# Fitting an antibody to the charged surface of a DUF3718 protein

A surface that mixes acidic and basic groups is an awkward one to bind. Each charge gives up some water on entering an interface, and a side chain that attracts one neighbor may repel the next. This was the problem posed by a site on a DUF3718 domain-containing protein from Gammaproteobacteria.

Target sequence: MKYLSPLLLITCLAAASAQAAEPTAPGDCITLSADQQLVRNRADRDVLLRNGAQHYLVRFERSCSSAAMSPKLAFVTPGREGQLCGAGASNLRTNAQSCAIRAVDPITAEEFTRKARARQ

Starting antibody Fv: VH: QVQLVQSGAEVKKPGASVKVSCKGSGYTFTNQFMHWVRQAPGQRLEWIGEIYPHGGKAKYNQKFKGRVTLTVDISASTAYMELSSLRSEDTAVYYCARRDGYKTLDIWGQGTLVTVSS VL: DVVMTQSPLSLPVTPGEPASISCRSSQSLLDDDGDNLLNWYLQKPGQSPQLLIYGASNRASGVPDRFSGSGSGTDFTLKISRVEAEDVGVYYCMQSGELPHTFGQGTKVEIK

This is the structural model for those sequences.
Amino acid sequence: MKYLSPLLLITCLAAASAQAAEPTAPGDCITLSADQQLVRNRADRDVLLRNGAQHYLVRFERSCSSAAMSPKLAFVTPGREGQLCGAGASNLRTNAQSCAIRAVDPITAEEFTRKARARQ
Amino acid sequence: QVQLVQSGAEVKKPGASVKVSCKGSGYTFTNQFMHWVRQAPGQRLEWIGEIYPHGGKAKYNQKFKGRVTLTVDISASTAYMELSSLRSEDTAVYYCARRDGYKTLDIWGQGTLVTVSS
Amino acid sequence: DVVMTQSPLSLPVTPGEPASISCRSSQSLLDDDGDNLLNWYLQKPGQSPQLLIYGASNRASGVPDRFSGSGSGTDFTLKISRVEAEDVGVYYCMQSGELPHTFGQGTKVEIK
């Protein structure tokens, strides 16, 4: 069973009071789509993301285990709104954590499906 | 009957460029990564890079970054590797290989010998 | 880069005897789902590499059951229970957990 989080549009809340330094462009950004599915079952070091027709492993710099059960999730994309980037430039915010994203790695649809089933 | 068929052998002079093609058939080309691996005579296999046909996003072994470009032509189900500023140590057999959902290189092309000599 | 170390580098065998090849990685190859991102390939003389074992222990389609893989984390083994003449060639381990993907030095198996 796949979970879809429609929370991508809540991207700029954390940046409101800080000086908005333009982040140096990390090399591996993707443009977030409204047509997305987030698999967070048993999340710890990563979550699975379908973003339109493309599939990704979103890897965190540290454990993000609260993503599995948090009532709210939002990608936070400071400086480049709607651009999910690795190298710590973007975060997944949960009710308990702000999880820095280490990498947004493309994976095949087959790999996505297999891992999603393993996480049920 | 998944197949990867590569372009033929190339002989190049130092400083030139080479572009090797790899045509995939028997599977949905856009659903699988294409990897490139080379093997110099008597040496181990060496990973060059990968490309995902959706979006054409490539990642490279840093050893080759700046000299290698990976591209795809989705309508032709063909991947390309271009290596520039060739040196004699680039003499090798170049392979394309498909990555499956288990992160394995399960199907390999027949190889393309690139010889760089003055 | 993850360093992959194979031993032995040369393995002469008599047909019908077992063979064993070791592969060690400089860091763990376990992913979050408990899968070992370690694969074994055979390159027969004059041929492209062919997949033998994936996920450390799973035989690829069409691979005879005399081939088996084992190990986890950083230490892995490929075994051939009874070597046959068509098994000659160079055996490589490869890690697929980190970029760049890296191969061992190769183990040349030949009939003595």
């Amino acid at each position: 069973m796949k979970y879809l989080s429609p929370l991508l549009l809540i991207t700029c809340l954390a940046a409101a009071s800080a000086q908005a330094a333009e982040p140096t462009a990390p090399g591996d950004c993707i443009t977030l789509s409204a047509d997305q599915q987030l698999v967070r079952n048993r999340a710890d070091r990563d979550v699975l993301l379908r973003n339109g027709a493309q599939h990704y492993l979103v890897r965190f710099e540290r454990s993000c285990s609260s993503a599995a059960m948090s009532p709210k999730l939002a990608f936070v994309t400071p400086g480049r709104e709607g651009q999910l980037c690795g190298a710590g430039a973007s975060n997944l915010r949960t009710n308990a954590q702000s999880c820095a994203i280490r990498a947004v790695d493309p994976i095949t649809a087959e790999e996505f499906t297999r891992k999603a089933r393993a996480r049920q | 009957q998944v197949q990867l068929v590569q372009s033929g052998a190339e002989v190049k002079k130092p400083g030139a460029s080479v572009k090797v093609s790899c045509k995939g058939s028997g599977y949905t080309f856009t659903n699988q990564f294409m990897h490139w691996v080379r093997q110099a005579p008597g040496q181990r296999l060496e990973w060059i890079g990968e490309i995902y046909p959706h979006g054409g996003k490539a990642k490279y072994n840093q050893k080759f970054k700046g000299r290698v470009t990976l591209t795809v032509d989705i309508s032709a189900s063909t991947a390309y590797m271009e290596l520039s500023s060739l040196r004699s140590e680039d003499t090798a057999v170049y392979y394309c290989a498909r990555r499956d959902g288990y992160k394995t290189l399960d199907i390999w092309g027949q190889g393309t010998l690139v010889t760089v000599s003055s | 880069d993850v360093v992959m170390t194979q031993s032995p580098l040369s393995l002469p065998v008599t047909p019908g005897e077992p063979a064993s090849i070791s592969c060690r990685s400089s860091q763990s190859l376990l992913d979050d789902d408990g899968d070992n991102l370690l694969n074994w390939y055979l390159q027969k003389p004059g041929q492209s590499p062919q997949l033998l074992i994936y996920g450390a222990s799973n035989r690829a389609s069409g691979v005879p059951d005399r081939f088996s893989g084992s190990g986890s984390g950083t230490d892995f083994t490929l075994k051939i229970s009874r070597v046959e003449a068509e098994d000659v060639g160079v055996y490589y381990c490869m890690q697929s957990g980190e970029l760049p993907h890296t191969f061992g030095q190769g183990t040349k198996v030949e009939i003595k």

All structures were modelled, and every effect on binding came from a calculation rather than an experiment. H: and L: mark the antibody's heavy and light chains, and unprefixed residues belong to the target. Numbering is sequential along each chain, not by an antibody scheme.

In the starting model, H:Phe33 lay against Pro106, Ile107 and Thr108, while H:Lys59 paired with Asp105 on a strand. CDR-H3 met Glu111 and Arg114 on a helix, and aspartates of CDR-L1 paired with Arg114, Lys115 and Arg119. Each variant was made from and compared with the reference, the best design up to that point.

## Threonine in place of H:His54, glutamine in place of H:Lys59

These CDR-H2 changes left predicted binding about the same and were not kept. Threonine rested against Gln54 as histidine had, while neutral glutamine gave up the salt bridge to Asp105. The pose shifted, and the contacts did not explain why the loss was tolerated.

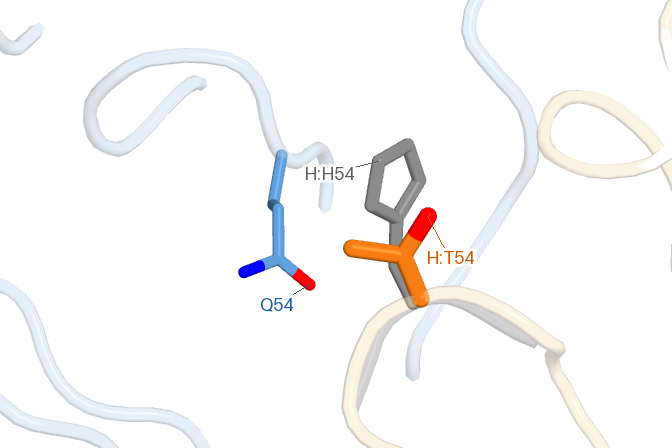
Threonine (orange) in place of H:His54 (gray) near the target's Gln54 (blue), with the old binder laid onto the new pose. Only one of the repeated predictions is pictured each time, with dashes for its possible hydrogen bonds; the description keeps to bonds found in a majority of the models.

## Serine in place of H:Gly55

This variant scored about level with the reference, which stayed unchanged. Neither glycine nor serine held a steady contact with the target. Elsewhere, L:Glu98 gained a salt bridge to the target's Arg59, without evident benefit.

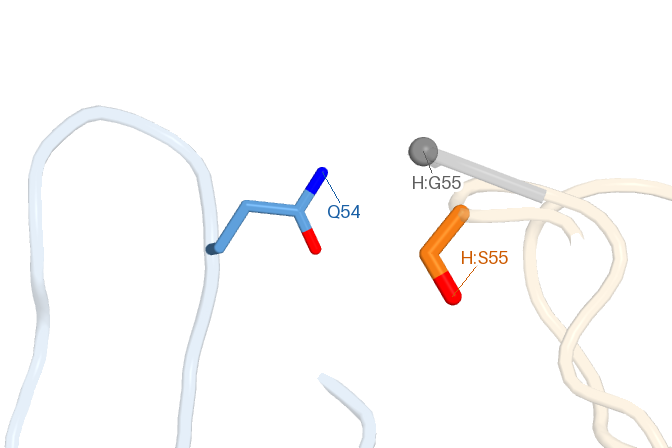
Serine in place of H:Gly55, shown with Gln54.

## Asparagine in place of H:Gly55, arginine in place of H:Lys59

Predicted affinity rose sharply, and this variant became the reference. Where glycine had made no steady contact, asparagine lay against Gln54 and hydrogen-bonded to it, as amides readily do. Arginine kept the salt bridge to Asp105 and added packing against Pro106, plausibly helped by its broad, flat guanidinium group.

The pose also moved, pairing L:Glu98 with the target's Arg59 and separating L:Asp35 from Arg114. This variant alone could not apportion the gain between its changes.

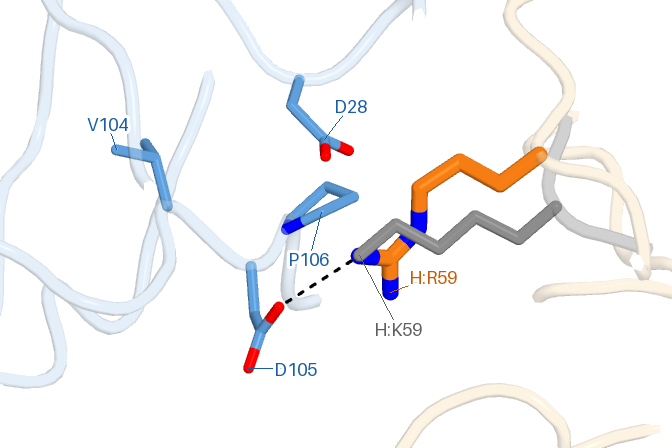
Arginine in place of H:Lys59, with Asp28, Val104, Asp105 and Pro106.

## Phenylalanine in place of H:Tyr52, glycine in place of L:Asp33

The calculation disfavored this pair. In CDR-H2, phenylalanine preserved tyrosine's contact with Thr108. In CDR-L1, glycine lost the salt bridges to Lys115 and Arg119 and only grazed Ala118 and Arg119. Removing an acid from this basic patch seemed the likelier cost, even though L:Asp31 picked up Arg119.

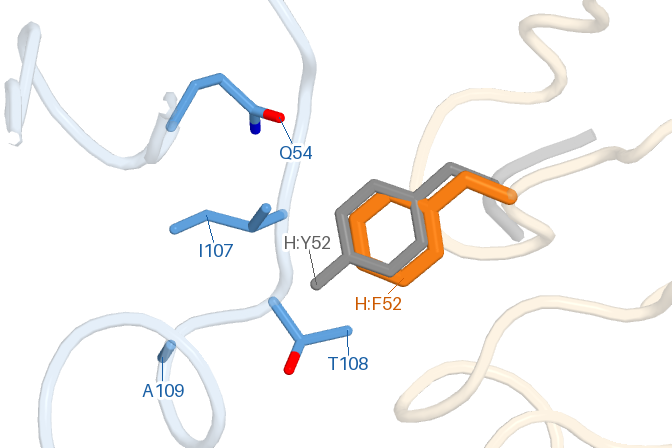
Phenylalanine in place of H:Tyr52, with Gln54, Ile107, Thr108 and Ala109.

## Glycine in place of H:Arg59

Predicted binding was far weaker. Without a side chain, the position lost both Asp105 and Pro106, and the antibody shifted. Salt bridges gained in CDR-L1, to Arg45 and Arg114, did not compensate. As a lone change, this showed how heavily the reference depended on the arginine.

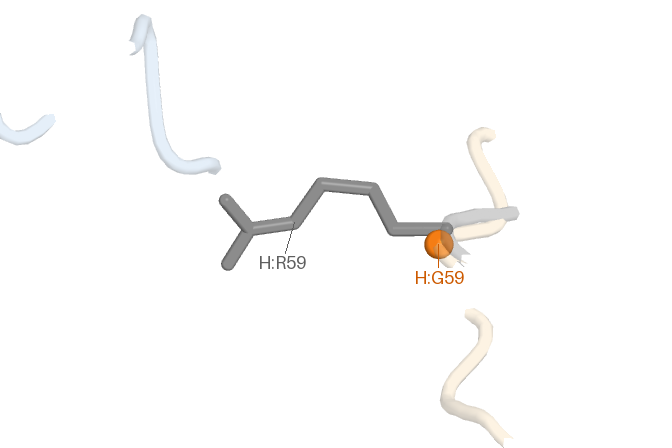
Glycine in place of H:Arg59, with the old binder laid onto the new pose and no target residue near enough to draw.

## Lysine in place of H:Arg59, glycine in place of H:Lys103

This combination scored far below the reference. Lysine still engaged Asp105 and Pro106, and also reached Asp28 and the Val104 backbone. Glycine in CDR-H3, however, reduced a salt bridge with Glu111 to a faint touch. That lost charge pair probably mattered, although either change could have contributed.

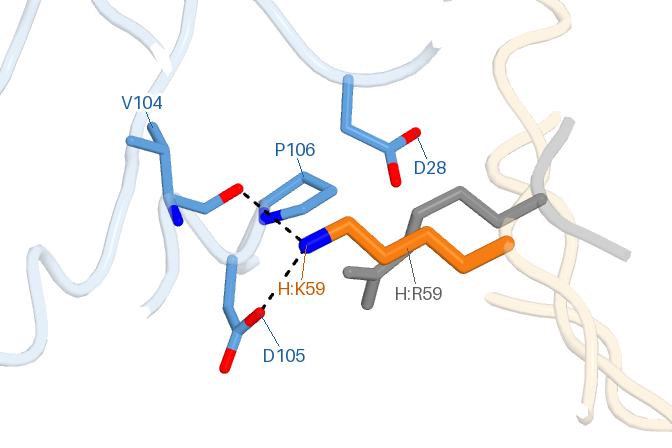
Lysine in place of H:Arg59, with Asp28, Val104, Asp105 and Pro106.

## Asparagine in place of H:His54, valine in place of H:Arg59

Predicted affinity fell. Asparagine reproduced histidine's hydrogen bond to Gln54, but valine, short and uncharged, held neither Asp105 nor Pro106. The missing arginine was therefore the more plausible cause.

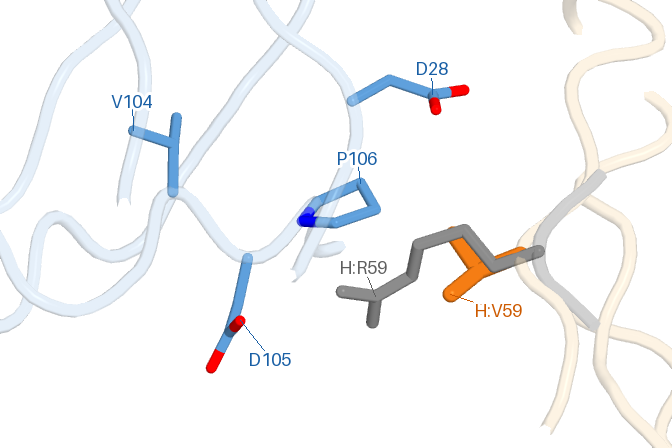
Valine in place of H:Arg59, with Asp28, Val104, Asp105 and Pro106.

## Tryptophan in place of H:Arg59, tyrosine in place of L:Glu98

The calculation strongly disfavored these changes. Previously, H:Arg59 had engaged Asp105 and Pro106, while L:Glu98 in CDR-L3 had paired with the target's Arg59 and Arg102. Neutral aromatic rings cannot form those salt bridges, but the variant could not be placed reliably on the target, so its contacts remained unknown.

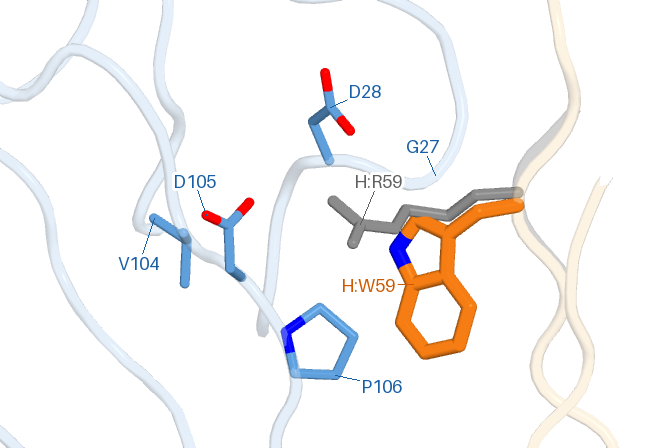
Tryptophan in place of H:Arg59, laid onto the earlier design's pose near Asp28, Asp105 and Pro106.

## Lysine in place of H:Asn31

This CDR-H1 change was predicted to be helpful and was carried into the reference. Both residues merely brushed Thr108, so direct contacts did not explain the gain.

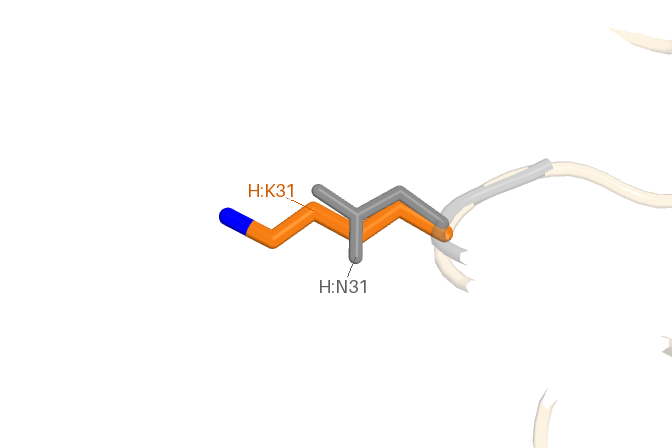
Lysine in place of H:Asn31, with the old binder laid onto the new pose and no target residue near enough to draw.

## Isoleucine in place of H:Arg99, asparagine in place of L:Asp32

The variant scored below the new reference. Isoleucine in CDR-H3 lost arginine's hydrogen bond to the Pro106 backbone, which a hydrocarbon side chain cannot supply.

L:Asp32 had occupied a mixed setting, bonding to the backbone from Asp44 to Asp46 and pairing with Arg45, yet lying close to both acids. Asparagine removed the repulsion along with the salt bridge, bonded to the backbone of Arg42, Asp44 and Arg45, and rested on Asp46. The pose shifted, and the effects of the changes could not be separated.

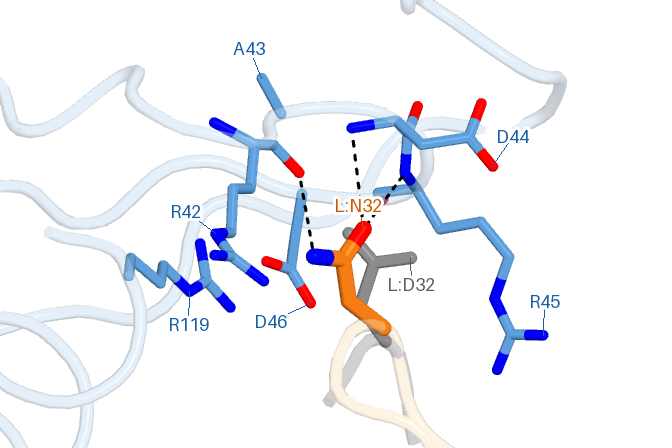
Asparagine in place of L:Asp32, with Arg42 through Asp46 and Arg119.

## Tyrosine in place of H:Asn55, threonine in place of H:Arg99

Predicted binding was weaker. Tyrosine spread across Gln54, Tyr56 and Pro106 but lacked asparagine's hydrogen bond to Gln54, and threonine did not reach the Pro106 backbone. In the altered pose, L:Asp32 also lost its bond to the Asp44 backbone. Extra packing apparently did not repay the lost polar contacts.

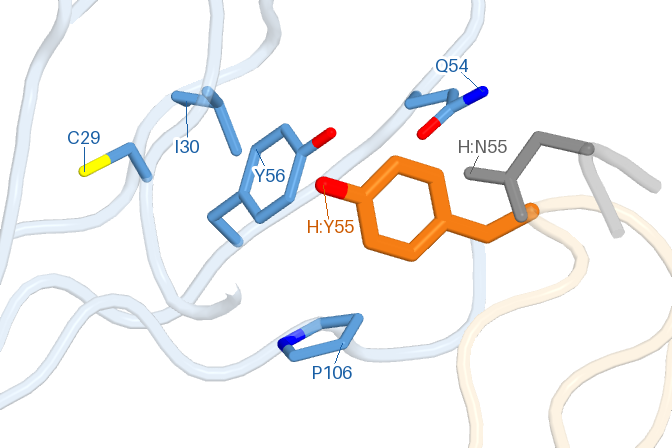
Tyrosine in place of H:Asn55, with Cys29, Ile30, Gln54, Tyr56 and Pro106.

## Tyrosine in place of H:His54

On its own, this change was predicted to be harmful. Histidine's hydrogen bond to Gln54 gave way to packing against Ala53 and Gln54, and the pose moved. The larger ring may have suited this polar spot less well.

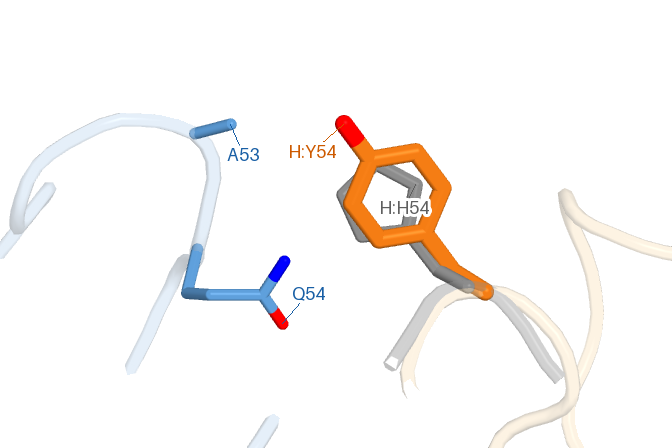
Tyrosine in place of H:His54, with Ala53 and Gln54.

## Lysine in place of H:Arg59

Predicted affinity fell despite the conserved charge. Lysine retained both the Asp105 salt bridge and the Pro106 contact, in a shifted pose. Since the partners were the same, arginine's advantage may have lain in geometry: its planar group can meet a carboxylate edge-on while offering a face for packing.

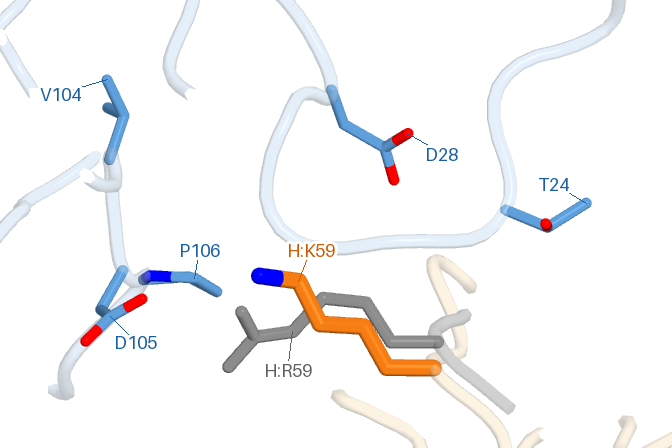
Lysine in place of H:Arg59, with Thr24, Asp28, Val104, Asp105 and Pro106.

## Tyrosine in place of H:His54, glycine in place of H:Asn55

Together these scored below the reference. Histidine's hydrogen bond to Gln54 was replaced by one from the tyrosine's backbone, while glycine lost asparagine's bond and scarcely touched that residue. Tyrosine had already been disfavored alone, so glycine's share was uncertain.

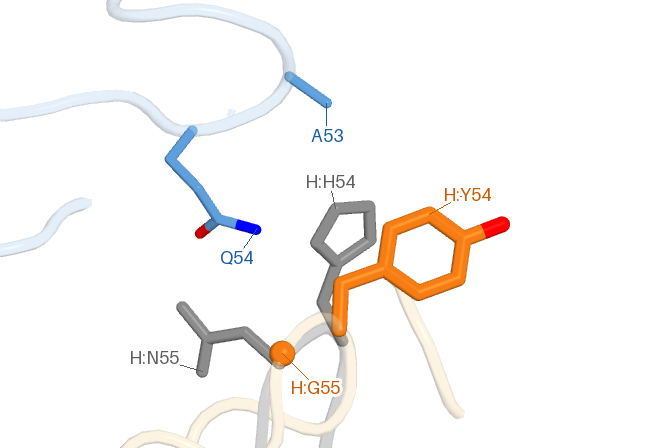
Tyrosine in place of H:His54 and glycine in place of H:Asn55, with Ala53 and Gln54.

## Arginine in place of H:Asn55, alanine in place of H:Arg99

The pair was disfavored by the calculation. Arginine lay against Gln54 without hydrogen-bonding to it, and alanine lost the bond to the Pro106 backbone. As the pose shifted, L:Asp32 again released the Asp44 backbone. The tyrosine and threonine pair had suffered the same losses, suggesting that these hydrogen bonds mattered collectively.

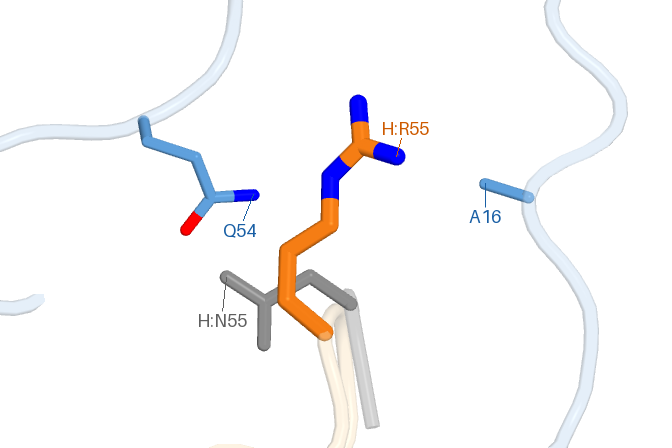
Arginine in place of H:Asn55, with Ala16 and Gln54.

## Lysine in place of H:Arg59, glycine in place of H:Lys103, with H:Lys31 present

Predicted binding was again far weaker with this pair. Lysine formed salt bridges to Asp28 and Asp105 but left Pro106, and glycine lost the salt bridge to Glu111. The lysine change alone had cost less against the same reference, which pointed to a contribution from H:Lys103.

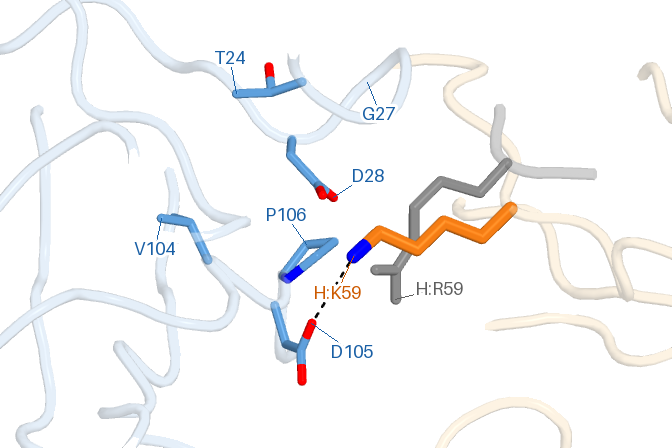
Lysine in place of H:Arg59, with Thr24, Gly27, Asp28 and Val104 through Pro106.

## Phenylalanine in place of H:Tyr52, serine in place of L:Asp32

Predicted affinity rose, and both changes entered the reference. Tyrosine had only skimmed Gln54 and Ile107 through Ala109, whereas phenylalanine settled against Gln54 in a shifted pose. Serine exchanged aspartate's backbone bonds and Arg45 salt bridge for a hydrogen bond to Asp46, and no longer held a negative charge beside Asp44 and Asp46. Closer packing, reduced repulsion or both could have produced the gain.

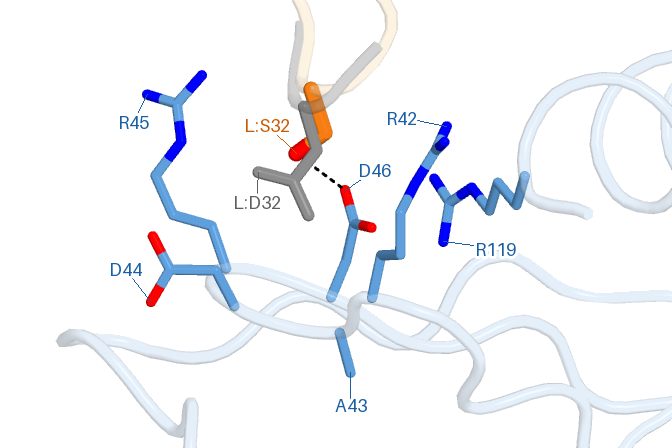
Serine in place of L:Asp32, with Arg42 through Asp46 and Arg119.

## The resulting design

The best design overall scored far above the start. It carried lysine in place of H:Asn31, phenylalanine in place of H:Tyr52, asparagine in place of H:Gly55, arginine in place of H:Lys59 and serine in place of L:Asp32.

Final sequence: VH: QVQLVQSGAEVKKPGASVKVSCKGSGYTFTKQFMHWVRQAPGQRLEWIGEIFPHNGKARYNQKFKGRVTLTVDISASTAYMELSSLRSEDTAVYYCARRDGYKTLDIWGQGTLVTVSS VL: DVVMTQSPLSLPVTPGEPASISCRSSQSLLDSDGDNLLNWYLQKPGQSPQLLIYGASNRASGVPDRFSGSGSGTDFTLKISRVEAEDVGVYYCMQSGELPHTFGQGTKVEIK

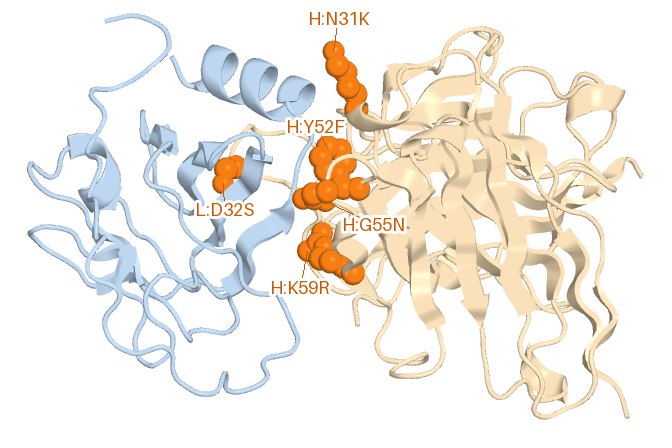
The final complex, with the target pale blue, the antibody pale orange and side chains that differ from the start as orange spheres.

## What this target wants from a binder

The predictions most clearly favored H:Arg59, pairing with Asp105 and lying against Pro106; even lysine scored below it. They also favored matching the other charges locally. In the confidently modelled final interface, basic H:Lys103 met Glu111, acidic L:Asp31, L:Asp33 and L:Asp35 faced the patch of Arg114, Lys115 and Arg119, and L:Glu98 met the target's Arg59 and Arg102.

Near Gln54, the favored arrangement combined polar H:His54 and H:Asn55 with the ring of H:Phe52, while small, neutral L:Ser32 sat beside Asp46 and H:Arg99 bonded to the Pro106 backbone. Of these, only H:His54 was tested alone. H:Lys31 was favored for no evident reason. H:Phe33 covered Pro106 through Thr108, and H:Gly101 and H:Tyr102 held Arg114, but these were never varied.

The calculation generally disfavored variants that stripped salt-bridging side chains down to glycine or traded hydrogen bonds to Gln54 for bulk. It also disfavored every variant that replaced H:Arg59 or H:Arg99.